# Side-chain changes in a minibinder against Trichogramma odorant-binding protein 1

Target sequence: MKLKVSGSIMFILSIYLLNVQCAKMSLEELKKMVKPISSTCKKKNNVPEDLLLASYSGVFAREKSLMCYYRCLATMLKVMNKQGQFSLDKMFAQVDLLVVEELAPRIKEIAKDCYDSTPKVDDACEYTYDLVVCAYNIDSSLSVLSR

Starting binder sequence: SEEEKRAQFEAYLAFIKAEAKIARGELDKLEEAKRNGEETEDTDDDQLQLEFRLYVIEWYLNAAAKQDPDDPELQALKARYERIKKENEEFQNS

Backbone model:
């Protein structure tokens, strides 16, 4: 009996499996990765420092600069399309790519719950803001936006 | 194990290489849109997505460097990434 599978097939399977098993990020690592992304979106939207800091503890001012800051984050992460629609499939793909398996199911559950329960509005900044507030209210311990 | 660590390192390099190729194309498209006067609010969104990809590439470059910082392919990929990053910064400042 020939015990070896073709070297090319084993190599292709190994690459495919390793791409699925790329090192995933813990909550603390996600917070570190998000900091430059947050800084970019804060700058682009001229977000007042006090509004941003308050949001880290769940005080969400309904101000356009902060709302569009959240839209900017969603755009950077490729979970918001050009029509201002949140893509649950792309959110799941980003979570599966980047987040440790211990956290990923809970984050996806929250994302789906908020997607299903948040009324769609035409303003993408307001819609994204409503999604973020919803997710925070379900489980603030999973927020990656912090000092 | 040593074998698992080497396989993970090779996976990091393969991922970085694929992502760098995509990032190169994304920057080329943004540069072309500007040369042709075709920039829109959508190209601003594309710019933000390129910046995220560059952050992810950097994260995996750092992870690979912890395992074998002097690997020649890793060093070549780091140089390729730094060229794309520098060109993107110059593009945004032009």
């Amino acid at each position: 009996m020939k015990l070896k599978v073709s070297g090319s097939i084993m190599f292709i399977l190994s690459i495919y499996l390793l791409n699925v098993q790329c090192a995933k990020m813990s909550l603390e690592e996600l917070k570190k990765m998000v900091k430059p992304i947050s800084s970019t979106c804060k700058k682009k939207n001229n977000v007042p420092e006090d509004l941003l800091l308050a949001s880290y503890s769940g005080v969400f001012a309904r101000e356009k600069s902060l709302m569009c800051y959240y839209r900017c984050l969603a755009t950077m992460l490729k979970v918001m399309n050009k029509q201002g629609q949140f893509s649950l499939d792309k959110m799941f793909a980003q979570v599966d790519l980047l987040v440790v398996e211990e956290l990923a199911p809970r984050i996806k559950e929250i994302a789906k719950d908020c997607y299903d329960s948040t009324p769609k509005v035409d303003d993408a900044c307001e819609y994204t803001y409503d999604l973020v507030v919803c997710a925070y209210n379900i489980d603030s311990s999973l927020s990656v936006l912090s000092r | 194990s040593e074998e698992e660590k080497r396989a993970q390192f090779e996976a990091y390099l393969a991922f970085i290489k694929a992502e760098a190729k995509i990032a190169r194309g994304e920057l080329d498209k943004l540069e072309e849109a500007k040369r042709n006067g075709e920039e829109t609010e959508d190209t601003d969104d594309d710019q933000l997505q390129l910046e995220f990809r560059l952050y992810v590439i950097e994260w995996y470059l750092n992870a690979a460097a912890k395992q074998d910082p002097d690997d020649p392919e890793l060093q070549a990929l780091k140089a390729r990434y730094e060229r794309i990053k520098k060109e993107n910064e110059e593009f945004q400042n032009s």

The site on odorant-binding protein 1 from Trichogramma was largely helical. A hydrophobic patch of target Met33, Pro36, Ile37, Met76, Leu77 and Leu98 was bordered by Thr40, the basic residues Lys44, Arg71 and Lys78, and a loop spanning Gln21 to Met25. The 94-residue binder met it mainly through helix 2, with support from helix 1.

All structures and binding effects described here were computed rather than measured. Every mutant was made from the running best and compared with it.

## The middle of helix 2

The first mutation was binder tyrosine 55 to histidine, at a helix 2 position lying against target Pro36 and Ile37. It was predicted to strongly favor complex formation, and the mutant became the running best. Histidine kept both contacts, and binder Asp42 gained a salt bridge to target Lys82. A smaller ring may have fitted this edge of the patch better, although the contacts hardly explained so large a gain.

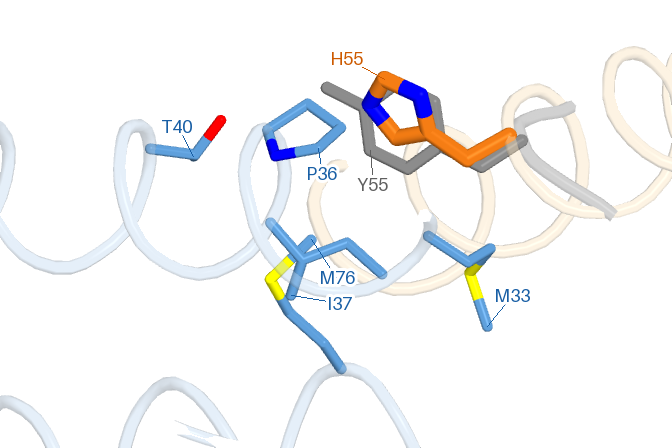
Tyrosine 55 (gray) to histidine (orange), with target Met33, Pro36, Ile37, Thr40 and Met76 in blue. These views use one predicted model apiece and draw its polar contacts as dashes; the text counts only contacts that most of the models share.

The next mutant combined alanine 7 to phenylalanine with glutamate 51 to arginine. Ala7, in helix 1, had no lasting target contact, whereas Glu51 hydrogen-bonded to target Thr40 and rested on it and Met76. The model output was severely impaired binding. Phe7 reached target Gln21, and Arg51 kept the packing without the hydrogen bond. That loss, or added positive charge near a basic rim, may have contributed.

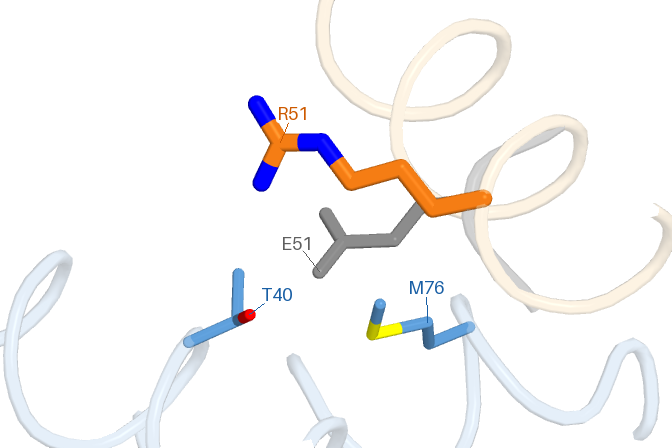
Glutamate 51 to arginine, with target Thr40 and Met76.

Glutamate 51 to arginine was also paired with tyrosine 60 to phenylalanine. Tyr60, further along helix 2, touched target Cys22 and hydrogen-bonded to the Ala23 backbone. Predicted binding was greatly impaired, and no reliable pose emerged. Both mutations removed groups that had hydrogen-bonded to the target, a plausible cost that could not be divided between them.

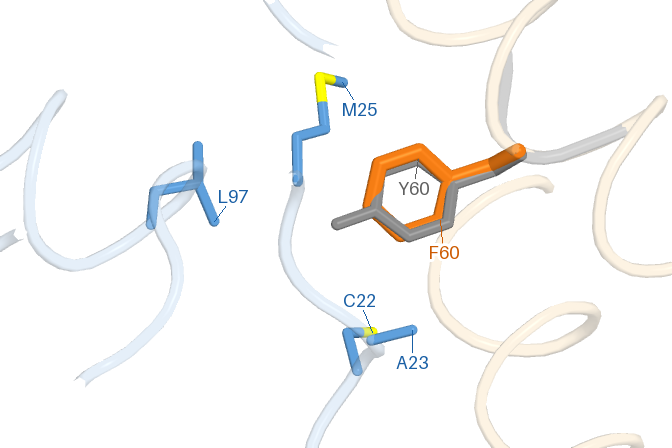
Tyrosine 60 to phenylalanine, overlaid on the earlier pose, with target Cys22, Ala23, Met25 and Leu97.

## Residues facing the Gln21–Met25 loop

Phenylalanine 15 to isoleucine was tested with tryptophan 59 to leucine. Phe15, in helix 1, contacted target Cys22 and Leu97, while Trp59, in helix 2, covered Ala23 and Met25. Their expected effect was to weaken binding sharply. The binder could not be placed with confidence, so any role for the lost aromatic surface remained conjecture.

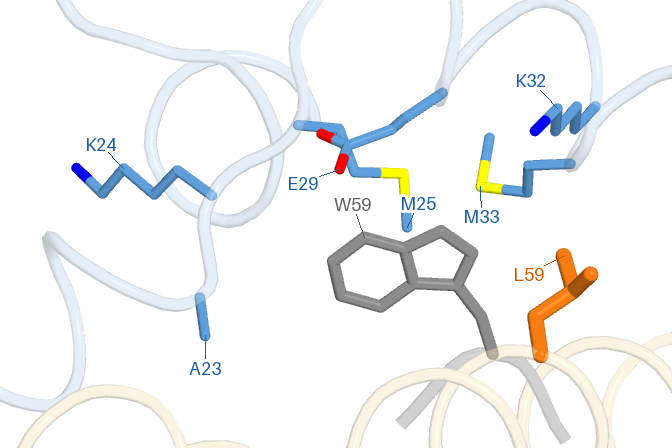
Tryptophan 59 to leucine, with target Ala23, Lys24, Met25, Glu29, Lys32 and Met33.

Glutamine 8 to phenylalanine altered a helix 1 residue that only grazed target Ala23. This likely disfavored complex formation. The new ring packed against target Cys22, and the contacts offered no clear reason for the decline.

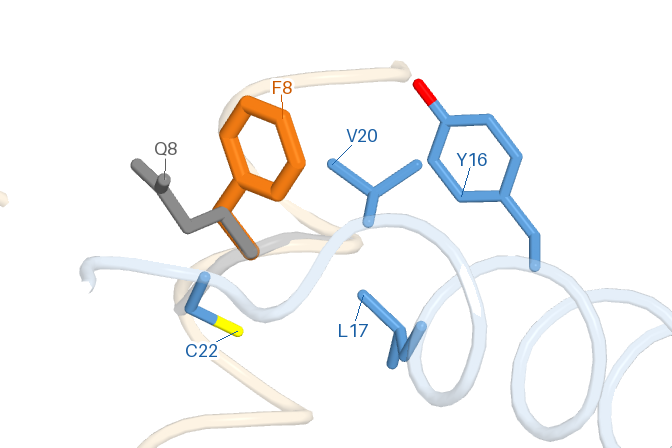
Glutamine 8 to phenylalanine, the old binder overlaid on the new pose, with target Tyr16, Leu17, Val20 and Cys22.

Arginine 53 to threonine accompanied tryptophan 59 to phenylalanine. Arg53 held its positive charge close to target Lys78, and Trp59 lay on target Ala23 and Met25. The model returned improved binding, and both mutations entered the running best. Thr53 hydrogen-bonded to Lys78, while Phe59 contacted target Met25, Glu29 and Met33. Binder Phe52 also reached Lys78, although Asp42 lost its contact with target Lys82. Relief of charge repulsion and a better-seated ring were both plausible causes.

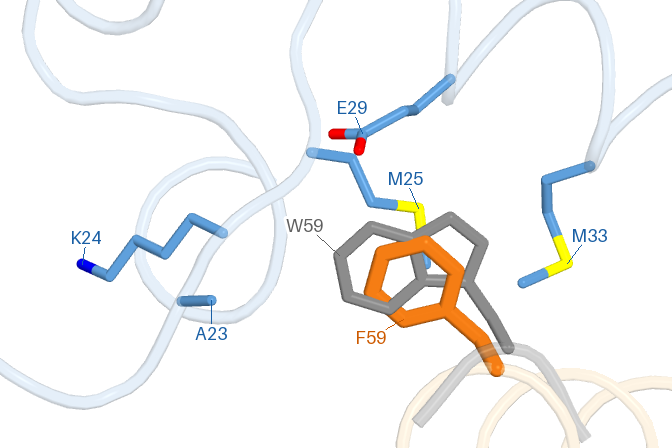
Tryptophan 59 to phenylalanine, with target Ala23, Lys24, Met25, Glu29 and Met33.

## The start of helix 2 and the basic rim

Alanine 7 to tyrosine, at a position without stable contacts, was combined with leucine 48 to arginine. Leu48 nestled among target Lys44, Cys72, Thr75 and Met76. Binding was predicted to be heavily impaired. Tyr7 touched target Gln21, while Arg48 kept its packing only with Met76 and brought positive charge near Lys44. Binder Glu51 also lost its target contacts. New salt bridges from binder Asp44 and Asp46 apparently could not offset the repulsion and lost packing.

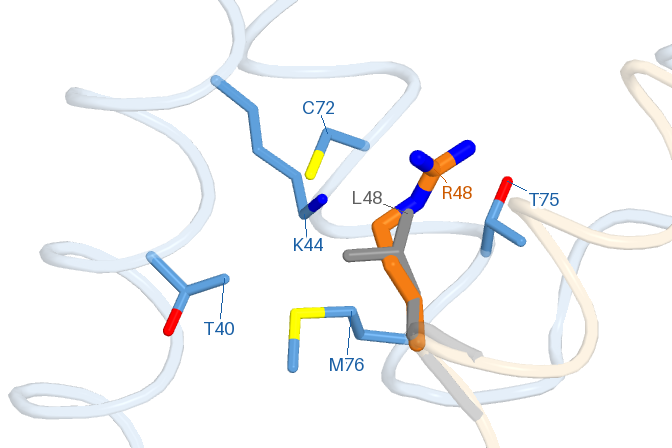
Leucine 48 to arginine, with target Thr40, Lys44, Cys72, Thr75 and Met76.

Aspartate 45 to glycine was made with glutamate 51 to aspartate. Asp45 formed a salt bridge with target Arg71 and touched Thr75; Glu51 engaged target Thr40 and Met76. The computed effect was to weaken binding greatly. Gly45 merely brushed Thr75, and Asp51 scarcely reached Met76. The salt bridge and hydrogen bond were both gone, suggesting that reach mattered as well as charge, though glycine may also have loosened the helix.

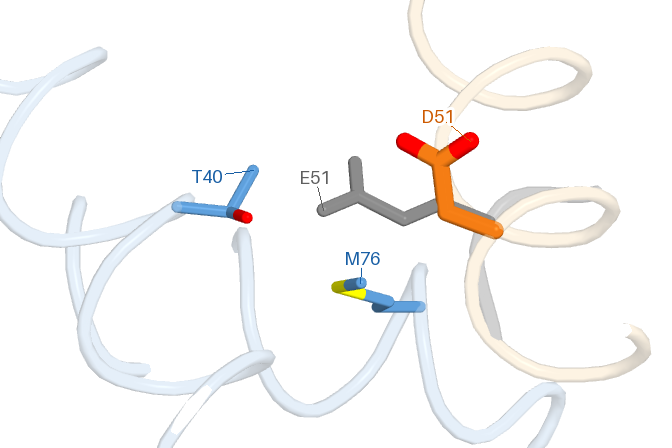
Glutamate 51 to aspartate, with target Thr40 and Met76.

## The hydrophobic patch and its borders

Tyrosine 60 to tryptophan replaced a ring that sat on target Ala23 and hydrogen-bonded to its backbone. This likely disfavored complex formation strongly. Trp60 spread across target Ala23, Lys24 and Met25 without that bond, suggesting that broader packing could not substitute for a well-placed hydroxyl.

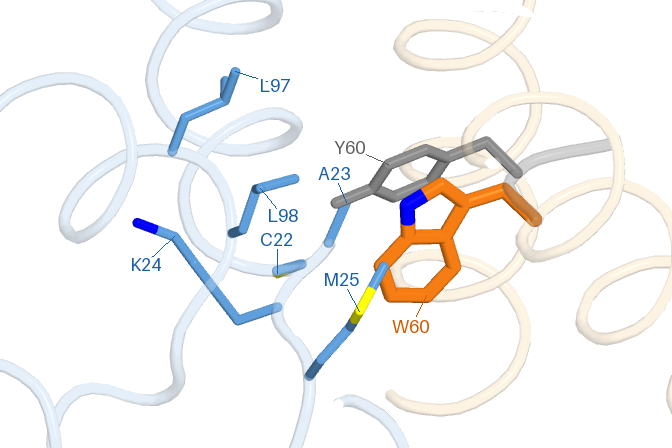
Tyrosine 60 to tryptophan, with target Cys22, Ala23, Lys24, Met25, Leu97 and Leu98.

Glutamate 4 to alanine was coupled with phenylalanine 52 to leucine. Glu4, in helix 1, made no persistent target contact; Phe52, in helix 2, sat among target Ile37, Met76, Leu77, Lys78 and Leu98. The model indicated much poorer binding and gave no dependable pose. The smaller side chain at 52 was the likelier cause, but this pair could not establish that.

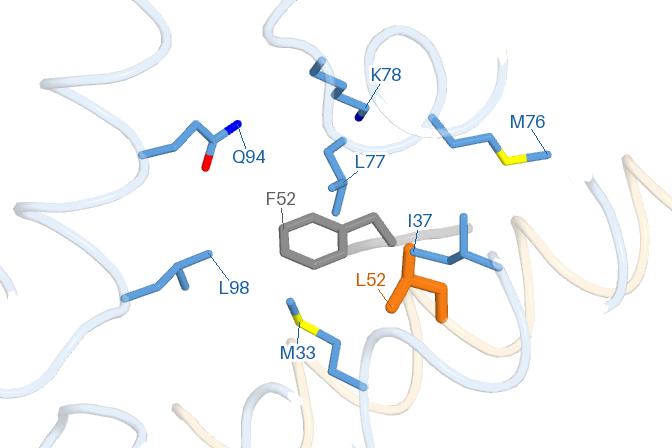
Phenylalanine 52 to leucine, with target Met33, Ile37, Met76, Leu77, Lys78, Gln94 and Leu98.

Glutamine 8 to serine was joined by threonine 53 to tryptophan. Gln8 skimmed target Ala23, and Thr53 hydrogen-bonded to target Lys78. Modelled binding was severely impaired, and the pose shifted. Ser8 lightly touched target Gln21, while Trp53 bonded to the target Met76 backbone and packed against Leu77, Lys78 and Gln94. Binder Glu26 and Asp45 lost their salt bridges to Lys78 and Arg71, although others formed. The bulky indole may have displaced the binder.

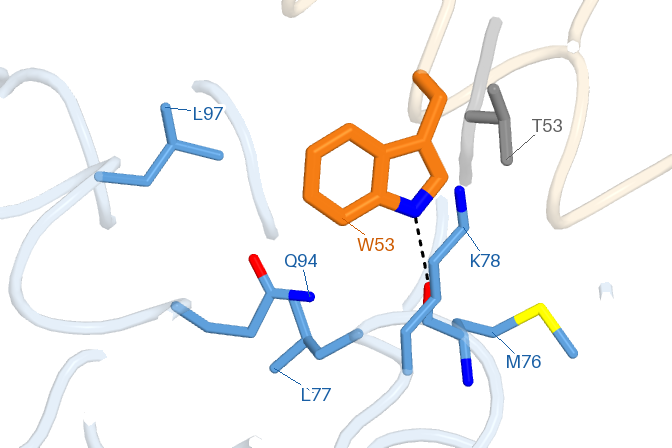
Threonine 53 to tryptophan, with target Met76, Leu77, Lys78, Gln94 and Leu97.

Alanine 7 to glycine was tested with valine 56 to alanine. Ala7 lacked regular target contacts, and Val56, in helix 2, only just reached target Met33 and Leu98. Their predicted effect was to weaken binding substantially. Gly7 grazed target Asn19, and Ala56 made no lasting contact. These small changes explained little, though a cavity at 56 or a more flexible helix 1 was possible.

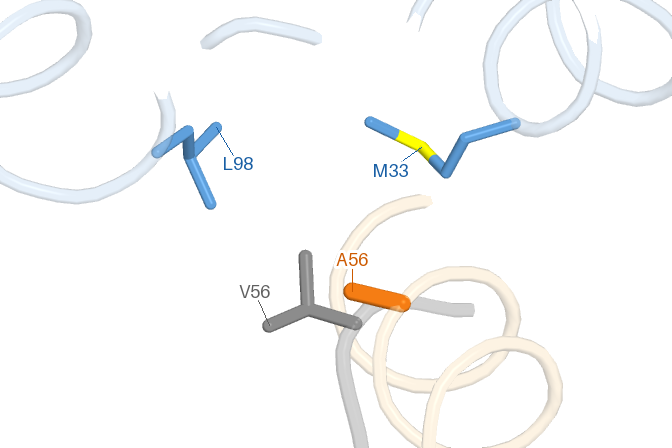
Valine 56 to alanine, with target Met33 and Leu98.

Valine 56 to isoleucine lengthened the same side chain, which lightly touched target Met33 and Leu98. This likely left complex formation about the same, and valine was retained. Ile56 packed against Met33, so there seemed to be room for an extra carbon but little benefit from it.

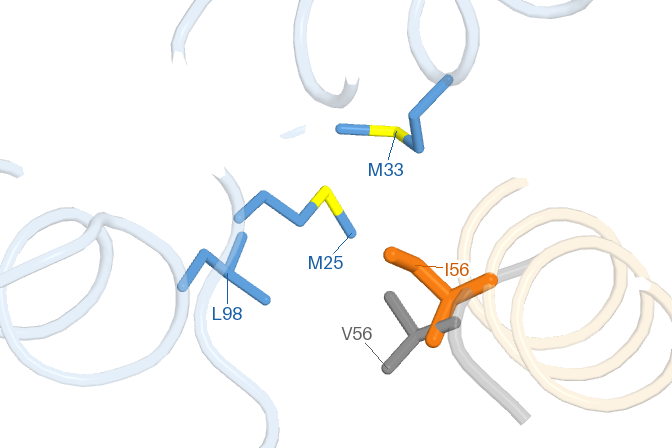
Valine 56 to isoleucine, with target Met25, Met33 and Leu98.

Aspartate 45 to glutamine was paired with phenylalanine 52 to leucine. Asp45 bridged to target Arg71, and Phe52 occupied the hydrophobic patch. The model output was greatly impaired binding, with no trustworthy pose. Losing either the charge or the ring could have been responsible.

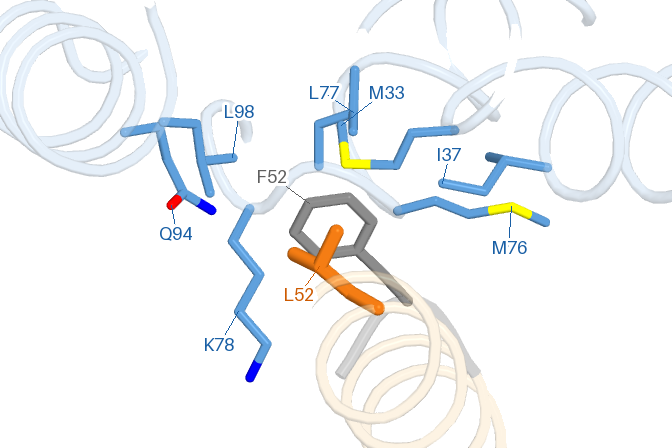
Phenylalanine 52 to leucine, with target Met33, Ile37, Met76, Leu77, Lys78, Gln94 and Leu98.

## Helix 1 and the center of the interface

Phenylalanine 15 to serine was combined with lysine 17 to glutamate, both in helix 1. Phe15 rested on target Cys22 and Leu97, whereas Lys17 had no stable target contact. Predicted binding improved, and both mutations joined the running best. Ser15 hydrogen-bonded to the target Ala23 backbone, and binder His55 and Val56 gained packing on target Ile37 and Met33, respectively. The small hydroxyl may have suited the loop better than a ring. Glu17 made no steady contact, but a long-range charge effect could not be excluded.

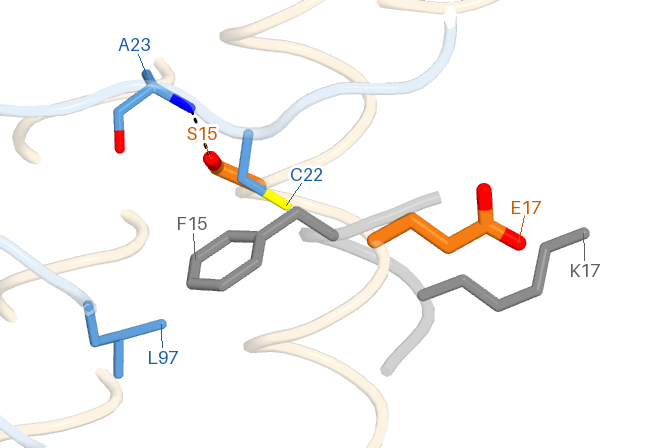
Phenylalanine 15 to serine and lysine 17 to glutamate, with target Cys22, Ala23 and Leu97.

Phenylalanine 52 to leucine was then made alone, replacing a ring that contacted target Met33, Ile37, Met76, Leu77, Lys78 and Leu98. Its computed effect was to weaken binding sharply. Leu52 no longer reached Met76 or Leu98, and binder Asp45 and Glu51 lost their bonds to target Arg71 and Thr40. The ring therefore appeared to fill the patch and hold neighboring polar contacts in register.

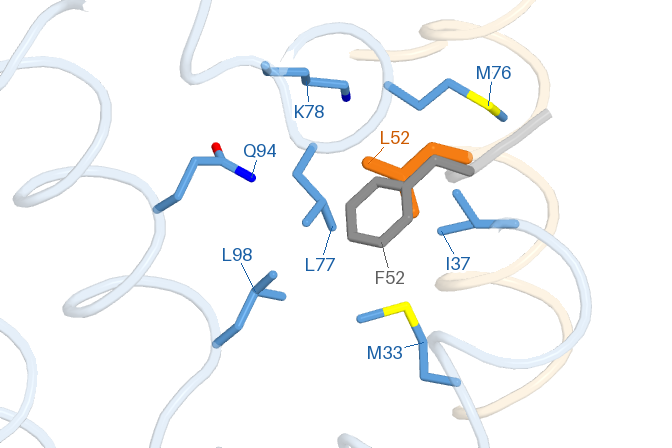
Phenylalanine 52 to leucine, with target Met33, Ile37, Met76, Leu77, Lys78, Gln94 and Leu98.

## The complete interface

The best design carried Ser15, Glu17, Thr53, His55 and Phe59. It was predicted to bind far better than the starting design, through a confidently modelled interface.

Final binder sequence: SEEEKRAQFEAYLASIEAEAKIARGELDKLEEAKRNGEETEDTDDDQLQLEFTLHVIEFYLNAAAKQDPDDPELQALKARYERIKKENEEFQNS

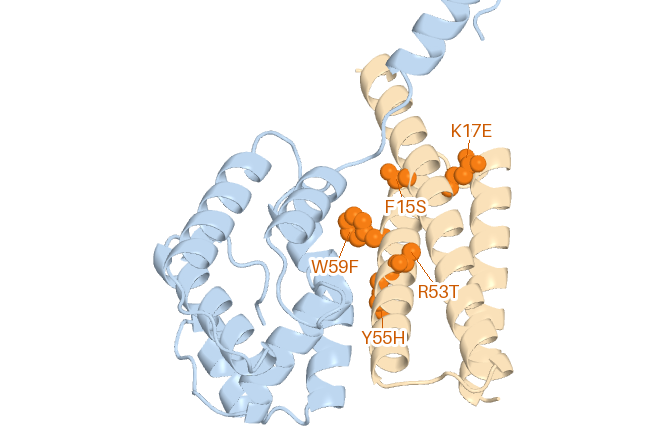
The final complex, with the target in pale blue, the binder in pale orange and side chains differing from the start as orange spheres.

For this target, the predictions favored a hydrophobic core built on binder Phe52 and flanked by Leu48, valine or isoleucine at 56, and compact rings at 55 (histidine) and 59 (phenylalanine). Around it they favored well-placed polar groups: binder Asp45 and Glu26 opposite target Arg71 and Lys78, Glu51 reaching Thr40, a small neutral Thr53 beside Lys78, and the hydroxyls of Ser15 and Tyr60 on the Ala23 backbone.

Single mutations argued against leucine at binder position 52, tryptophan at 60 and phenylalanine at 8. Paired mutations argued, less directly, against arginine at 48, 51 or 53, tryptophan at 53, and removing charge at 45 or length at 51 or 56. Extra contact surface alone did not reliably improve predicted binding.